# Fitting a minibinder to a ParB/Sulfiredoxin domain

A glycine in a target helix lay at the heart of this site, where its lack of a side chain left room for another helix to come close. The target was a ParB/Sulfiredoxin domain-containing protein from Clostridiaceae, and its partner was a 65-residue minibinder. However plausible, the structures and binding effects described here were computed, not measured.

Target sequence: MNEMTFTVDEAIEFSKQGRIEEWVHLFLNSIGDNVPFSEGLKLEKRNWTGPLLISLDKLKRCCGPEDNMEYFNAPEEWEVEINKFRQLIRNGWEMPPLIAQHEGKELKVNDGNHRLEAMNREGIEKCWVIIWNTHCQDNINDFK

Starting binder: SDLTPEEVLDRLKNGEGLSELAKQVKKQYKPTMKELIEDLKKLAEENGVSKRKLSEFIIILGAMN

The binder's fourth helix laid Leu54, Ile58 and Ile59 along the target helix bearing Pro36, Gly40 and Leu43, while its Ile60, Ala63 and Met64 met Tyr71 in a target loop. From the third helix, Lys41 formed a salt bridge with target Glu39. Each candidate was built on the best design so far, called the reference, and compared with it. All substitutions were in the binder.

## The hydrophobic center and its border

Predicted engagement of the target by the p.Arg52Leu, p.Ile59Leu and p.Ile60Leu variant waned. Leu59 kept isoleucine's contacts with target Phe37, Gly40 and Trp132 and added Leu41, while the other two fourth-helix positions kept their partners. Binder Asn65, however, lost its hydrogen bond to target Asn34. Leucine branches farther from the backbone than isoleucine, which may have altered how the helix sat.

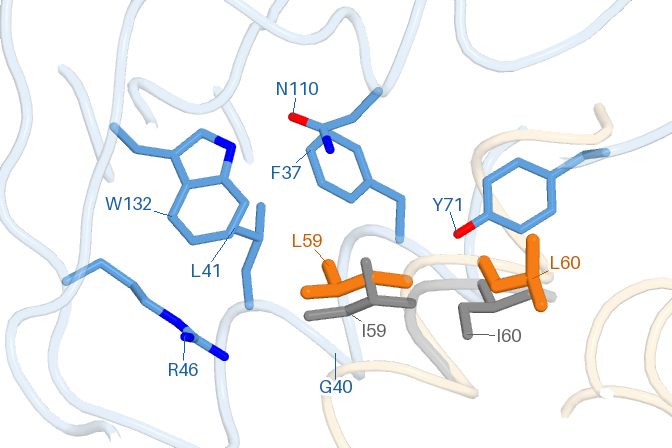
Substitutions p.Ile59Leu and p.Ile60Leu are shown with old side chains in gray, new ones in orange, and target residues including Phe37, Tyr71 and Trp132 in blue. Each close-up shows one of several predicted models, with close polar atoms joined by dashes; some don't hold up in repeat predictions, and the text doesn't count them.

The p.Gly17Asp and p.Ile59Met changes hurt predicted binding. Binder loop position 17 had no lasting target contact in either form. Methionine, like leucine, reached target Leu41, and the bond from binder Asn65 to target Asn34 again disappeared. Extra hydrophobic reach apparently did not ensure a better fit, and the starting design remained the reference.

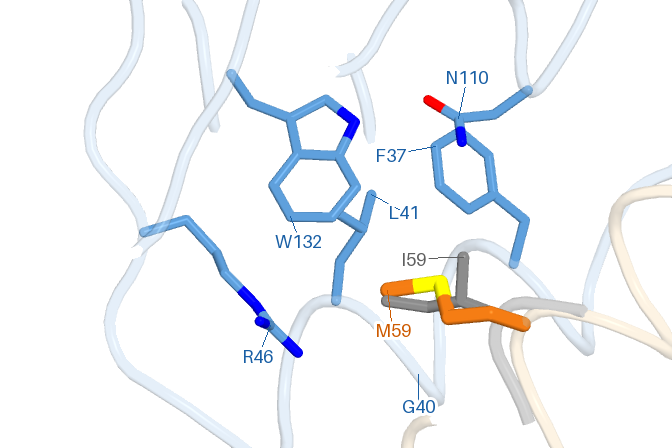
Substitution p.Ile59Met is shown with target Phe37, Gly40, Leu41 and Trp132.

With p.Ile37Val and p.Ala63Ser, the binder was predicted to hold the target more firmly. The shorter Val37, on the third helix, kept target Glu39 but let go of Pro36. Ser63 preserved alanine's contact with target Tyr71 and added a hydrogen bond to Asn110, while binder Asn65 gained a backbone hydrogen bond to target His114. These polar links plausibly helped, although neither substitution was tested alone. Both were carried forward.

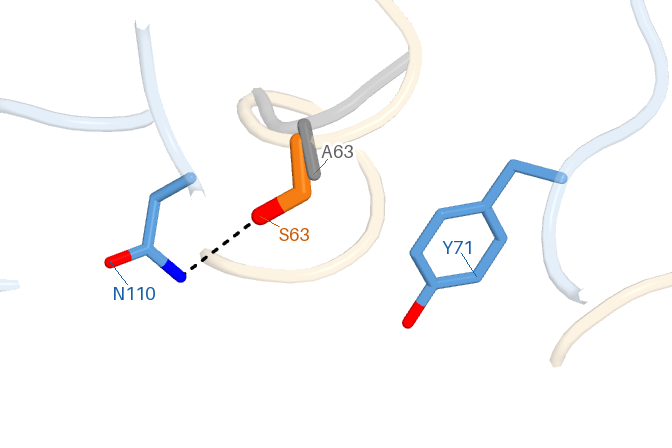
Substitution p.Ala63Ser appears beside target Tyr71 and Asn110.

## Along the target helix

The variant with p.Ser55Ala and p.Ile58Thr behaved in the model as an improved binder and became the reference. Ala55 gave up serine's hydrogen bonds to target Glu44 and Arg46 but nestled against Gly40 as well as Leu43. Where Ile58 had rested against target Pro36 and Gly40, threonine hydrogen-bonded to their backbone. Together, the smaller side chains may have let the helices settle closer, since binder Val37 and Leu61 now reached target Pro36, and binder Lys51 reached target Leu43.

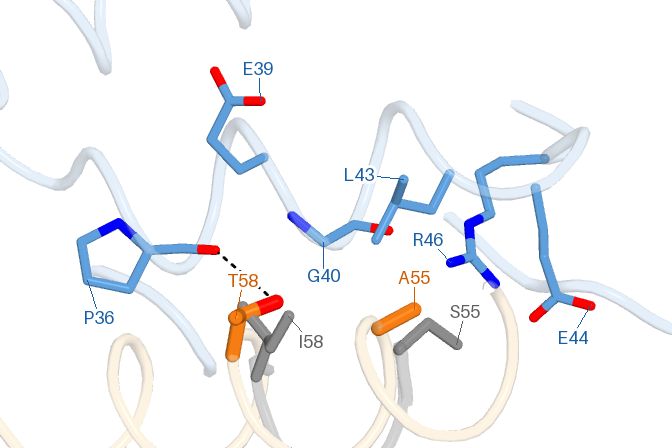
Substitutions p.Ile58Thr and p.Ser55Ala are drawn with target Pro36, Gly40, Leu43 and Arg46.

With p.Arg52Asn and p.Leu54Phe, the modeled complex seemed more loosely bound. The short Asn52 only grazed target Glu44, against which arginine had lain. Phe54 retained leucine's contact with target Leu43, but binder Lys51 lost its own. The bulkier ring found no new partner and may have crowded its neighbor.

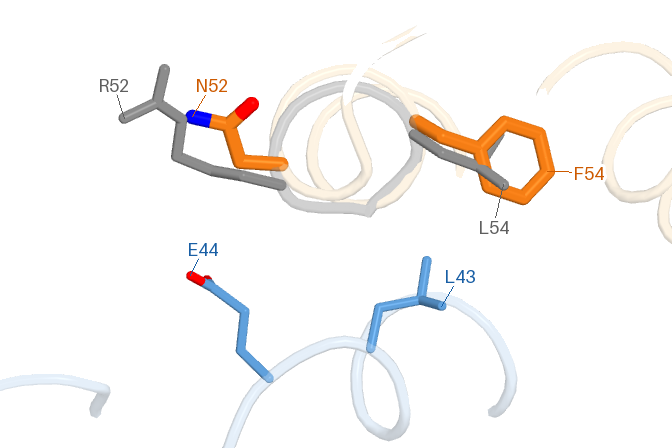
Substitutions p.Leu54Phe and p.Arg52Asn appear with target Leu43 and Glu44.

## The loop around target Asn34

The next candidate modeled p.Lys51Ile and p.Gly62Asn, which appeared to impair binding severely. In the reference, Lys51 had leaned on target Leu43, and the backbone of Gly62 had hydrogen-bonded to target Asn34. The candidate could not be placed reliably on the target, so its contacts were unknown. A side chain at position 62 might have blocked the close approach that glycine allowed.

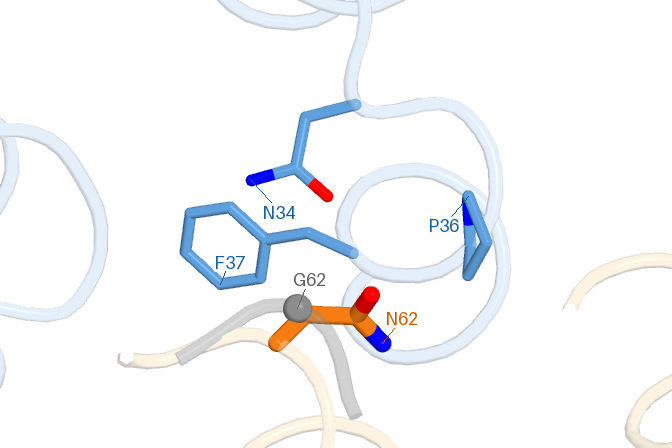
Substitution p.Gly62Asn is shown with target Asn34, Pro36 and Phe37.

Computed engagement by the p.Ile59Leu and p.Asn65Arg variant waned sharply. At the binder's tail, Arg65 traded a backbone hydrogen bond to target His114 for bonds to the backbone of Gly32, Asp33 and Asn113. Meanwhile, binder Leu59 lost target Trp132, and binder Ala55 lost target Gly40. New bonds at the edge apparently could not offset a loosened center.

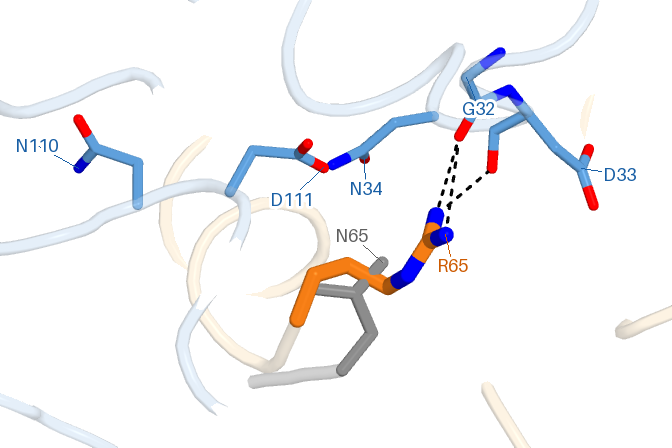
Substitution p.Asn65Arg is drawn with target Gly32, Asp33 and Asn34.

## The flanks at target Pro36 and Tyr71

The p.Thr58Ile and p.Ser63Ala changes, both returns to starting residues, hurt predicted binding. Ile58 made only nonpolar contact with target Pro36 and Gly40, as did Ala63 with target Tyr71 and Asn110. The hydrogen bonds at both positions vanished, and binder Ala55 parted from target Gly40. Either the missing hydroxyls or a poorer fit between the helices could have been responsible.

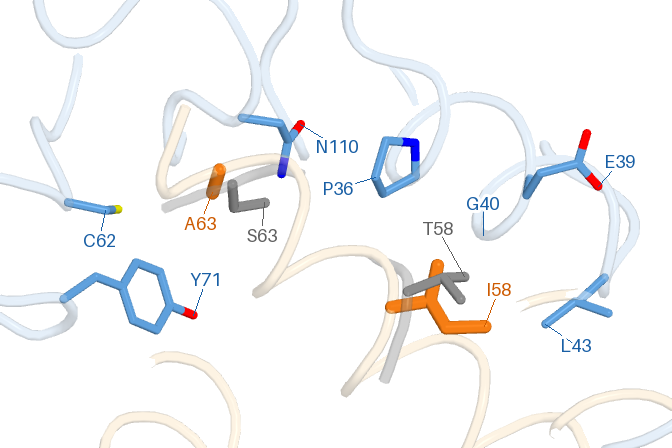
Substitutions p.Thr58Ile and p.Ser63Ala appear with target Pro36, Gly40, Tyr71 and Asn110.

With p.Ile60Leu and p.Leu61Phe, the binder was expected to hold the target far less firmly. Ile60 had rested against target Tyr71, whereas leucine made no consistent contact. Phe61 still met target Pro36, as leucine had. Both positions stayed hydrophobic, suggesting that shape mattered on these flanks of the fourth helix.

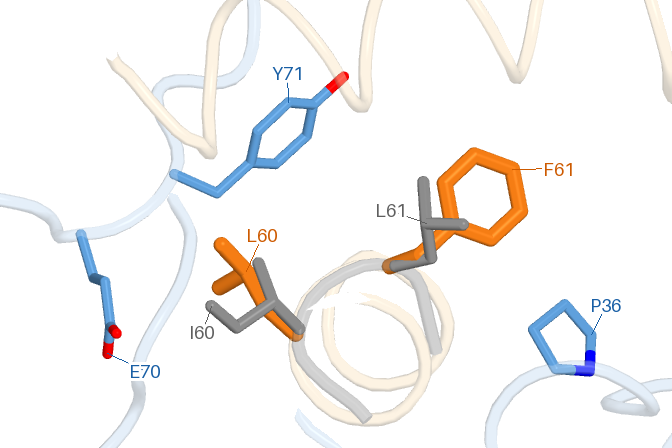
Substitutions p.Ile60Leu and p.Leu61Phe are shown with target Pro36, Glu70 and Tyr71.

## Around target Glu39 and Leu43

The variant with p.Lys41Glu and p.Thr58Ile behaved as a compromised binder in the prediction. Glu41 replaced the salt bridge to target Glu39 with a pairing of negative charges. Ile58 again touched target Pro36 and Gly40 without threonine's hydrogen bonds. Repulsion was a plausible cost, but it could not be separated from the return of isoleucine.

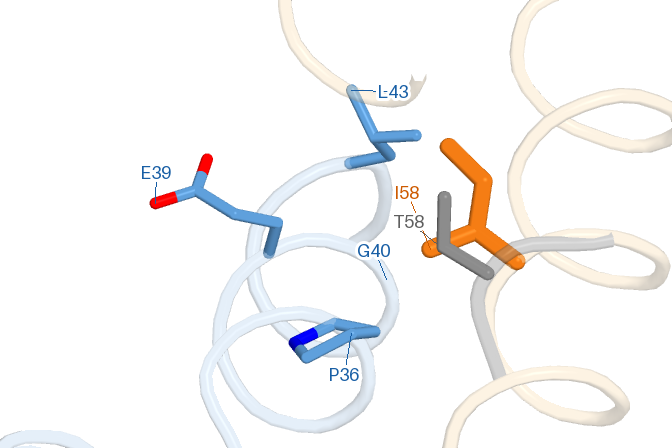
Substitution p.Thr58Ile appears with target Pro36, Glu39, Gly40 and Leu43.

With p.Leu54Met and p.Ile60Tyr, the computed complex seemed much more loosely bound. Flexible Met54 retained little of leucine's contact with target Leu43, and binder Val37 and Lys51 lost target Pro36 and Leu43, respectively. Tyr60 stayed against target Tyr71 and added a hydrogen bond to the backbone of Glu70, which apparently did not compensate for poorer seating along the target helix.

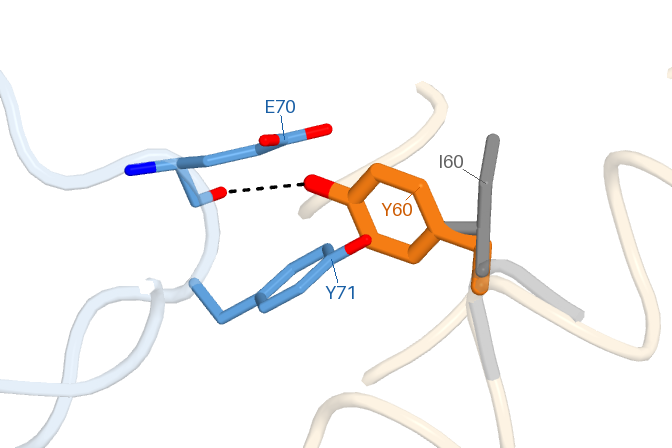
Substitution p.Ile60Tyr is drawn beside target Glu70 and Tyr71.

Modeled together, p.Leu36Ala, p.Lys41Val and p.Thr58Leu appeared to enhance binding, and all three entered the reference. Binder position 36 had no stable target contact before or after. Val41 surrendered the salt bridge and only brushed target Glu39 and Leu43, while binder Glu38 no longer sat near the like charge of target Glu39. Leu58 exchanged threonine's hydrogen bonds for close contact with target Glu39 and Gly40. Those polar links were therefore dispensable here, perhaps because leucine's shape suited the surface over the glycine.

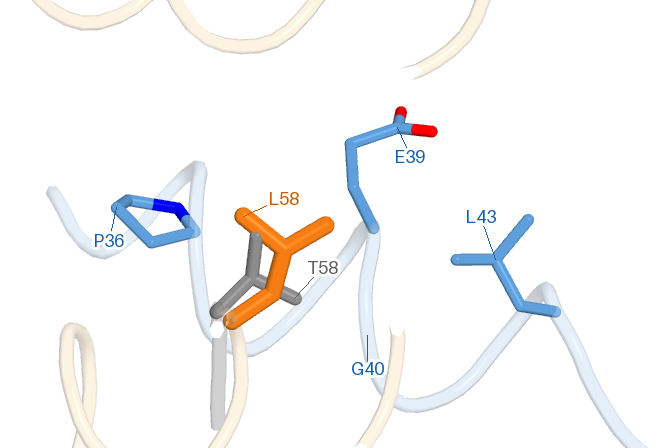
Substitution p.Thr58Leu is shown with target Pro36, Glu39, Gly40 and Leu43.

## The rim of the interface

Predicted engagement by the p.Ser19Asp and p.Leu61Gly variant waned greatly. On the second helix, Asp19 made fuller contact with target Tyr71 than serine had, but Gly61 lost leucine's hold on target Pro36. Glycine removes hydrophobic surface and tends to destabilize helices, and either effect could have contributed.

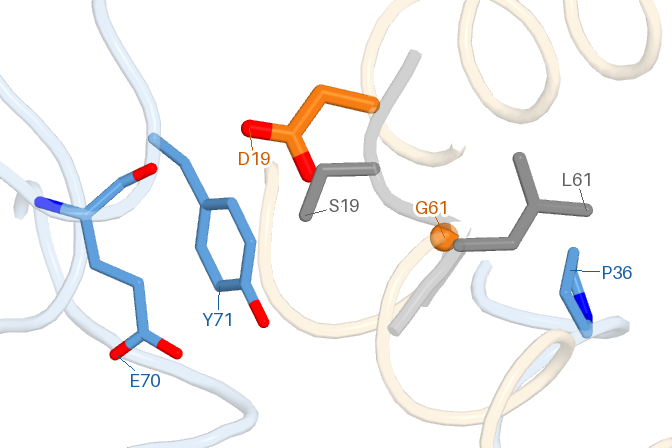
Substitutions p.Ser19Asp and p.Leu61Gly appear with target Pro36, Glu70 and Tyr71.

The p.Pro31Asp and p.Arg52Glu changes helped predicted binding and were carried forward. Binder loop position 31 made no sustained target contact in either form. Glu52 lay against target Glu44 as arginine had, now bringing like charges together, so the contacts did not explain the gain. Aspartate just before a helix and glutamate near a helix's start can both stabilize a fold, which offered one possible reason.

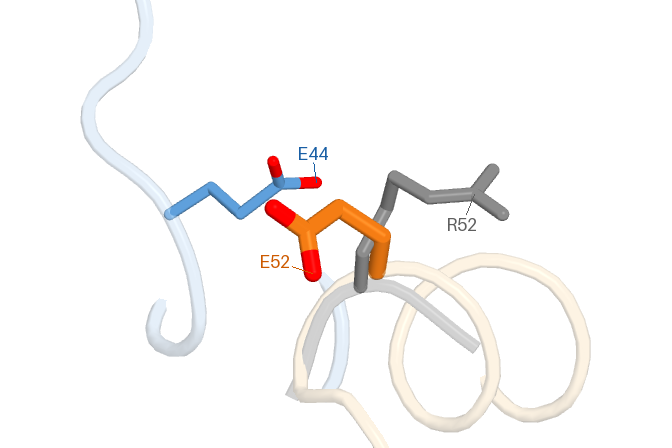
Substitution p.Arg52Glu is drawn beside target Glu44.

With p.Glu52Val, p.Ser63Lys and p.Met64Ala, the binder was predicted to hold the target about as firmly, leaving the reference unchanged. Val52 removed the like charge near target Glu44, along with most of that contact. Lys63 traded serine's hydrogen bond to target Asn110 for a salt bridge with Glu70. Ala64 still reached target Tyr71, although binder Ile60 no longer did. Gains and losses may have canceled.

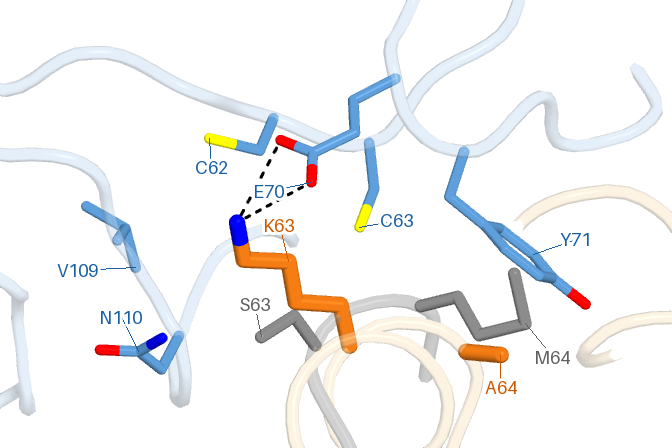
Substitutions p.Ser63Lys and p.Met64Ala are shown with target Cys62, Glu70, Tyr71 and Asn110.

The variant with p.Ser19Tyr and p.Asn65Val behaved in the model as roughly equivalent to the reference and was not adopted. Both original residues had only skimmed the target. Tyr19 now lay against target Tyr71 and hydrogen-bonded to the backbone of Phe72. Val65 met target Cys63, Trp78 and His114, and its backbone bonded to Asn73. This broader rim brought no clear predicted benefit.

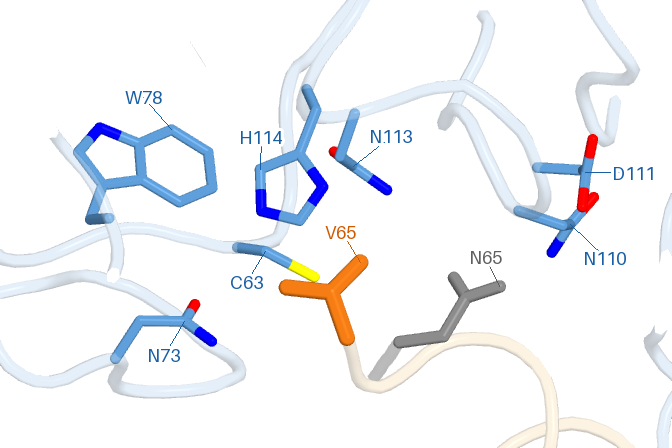
Substitution p.Asn65Val appears with target Cys63, Asn73, Trp78 and His114.

## Nonpolar surfaces at target Val35, Leu43 and Trp132

With p.Lys34Asp and p.Leu54Arg, the modeled complex seemed more loosely bound. On the third helix, the long chain of Lys34 had covered target Val35, a contact that the short aspartate did not maintain. Arg54 scarcely reached target Leu43, and binder Met33 and Val37 lost target Pro36 and Glu39, respectively. Both new side chains probably offered a poorer match to nonpolar partners.

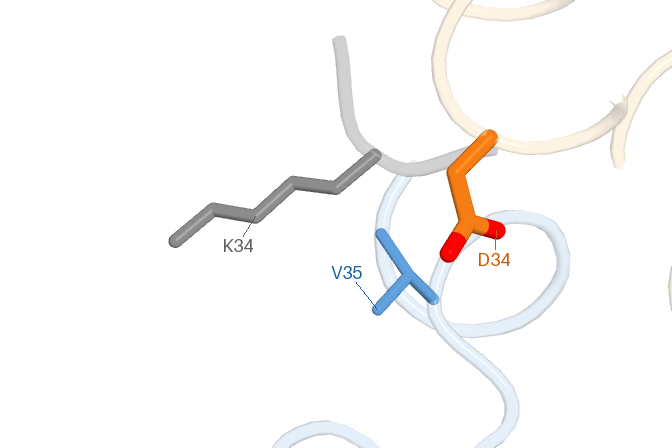
Substitution p.Lys34Asp is drawn with target Val35.

When p.Ile59Val and p.Met64Lys were modeled, they appeared to impair binding. Val59 still met target Phe37, Gly40 and Trp132, and Lys64 still met target Tyr71, so their partners alone explained little. The smaller valine may have filled the center less completely, and binder Ala55 did lose contact with target Gly40.

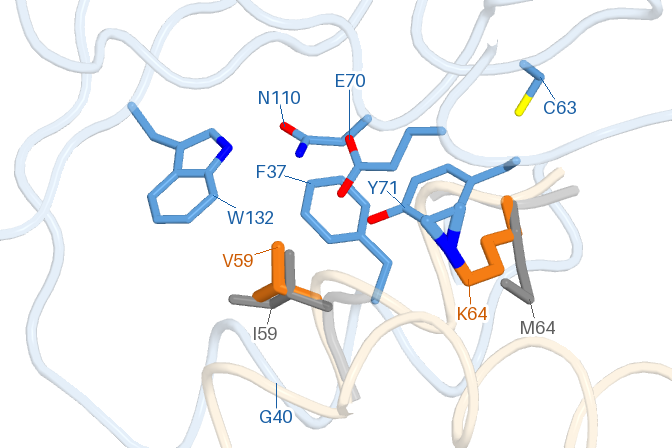
Substitutions p.Ile59Val and p.Met64Lys appear with target Phe37, Gly40, Tyr71 and Trp132.

## The interface as a whole

The best design was the reference established by p.Pro31Asp and p.Arg52Glu, and its predicted binding far surpassed that of the starting binder. Relative to the start, it also carried p.Leu36Ala, p.Ile37Val, p.Lys41Val, p.Ser55Ala, p.Ile58Leu and p.Ala63Ser, and its interface was modeled with confidence.

Final binder: SDLTPEEVLDRLKNGEGLSELAKQVKKQYKDTMKEAVEDLVKLAEENGVSKEKLAEFLIILGSMN

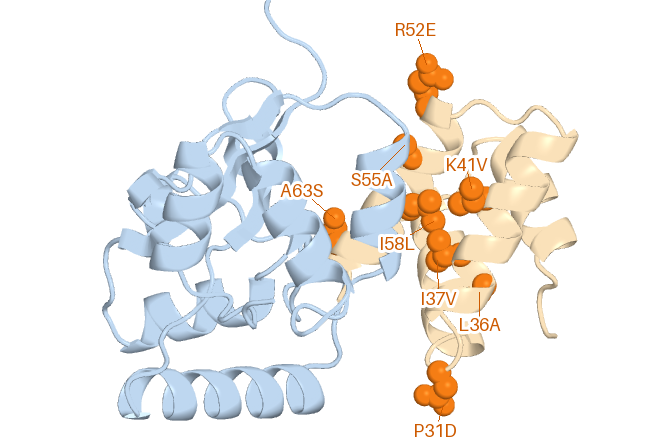
The whole final complex shows the target in pale blue and the binder in pale orange, with side chains that differ from the start as orange spheres.

Because substitutions always came in groups, preferences at single positions remained inferences. The predictions favored a closely fitted, mostly hydrophobic fourth helix: small Ala55 and aliphatic Leu58 over target Gly40, with Ile59 against target Phe37 and Trp132. Around them, binder Leu54, Ile60 and Leu61 covered target Leu43, Tyr71 and Pro36, respectively. Binder Gly62 and Ser63 supplied hydrogen bonds to target Asn34 and Asn110, while the third helix added nonpolar contact through Met33, Lys34 and Val37.

The predictions disfavored every candidate that replaced binder Leu54, Ile59, Ile60, Leu61 or Gly62, even conservatively, and both that restored Ile58. They tolerated more variety at binder positions 19, 52 and 63 to 65. Above all, they favored preserving the snug fit around target Gly40 over adding bonds at the rim.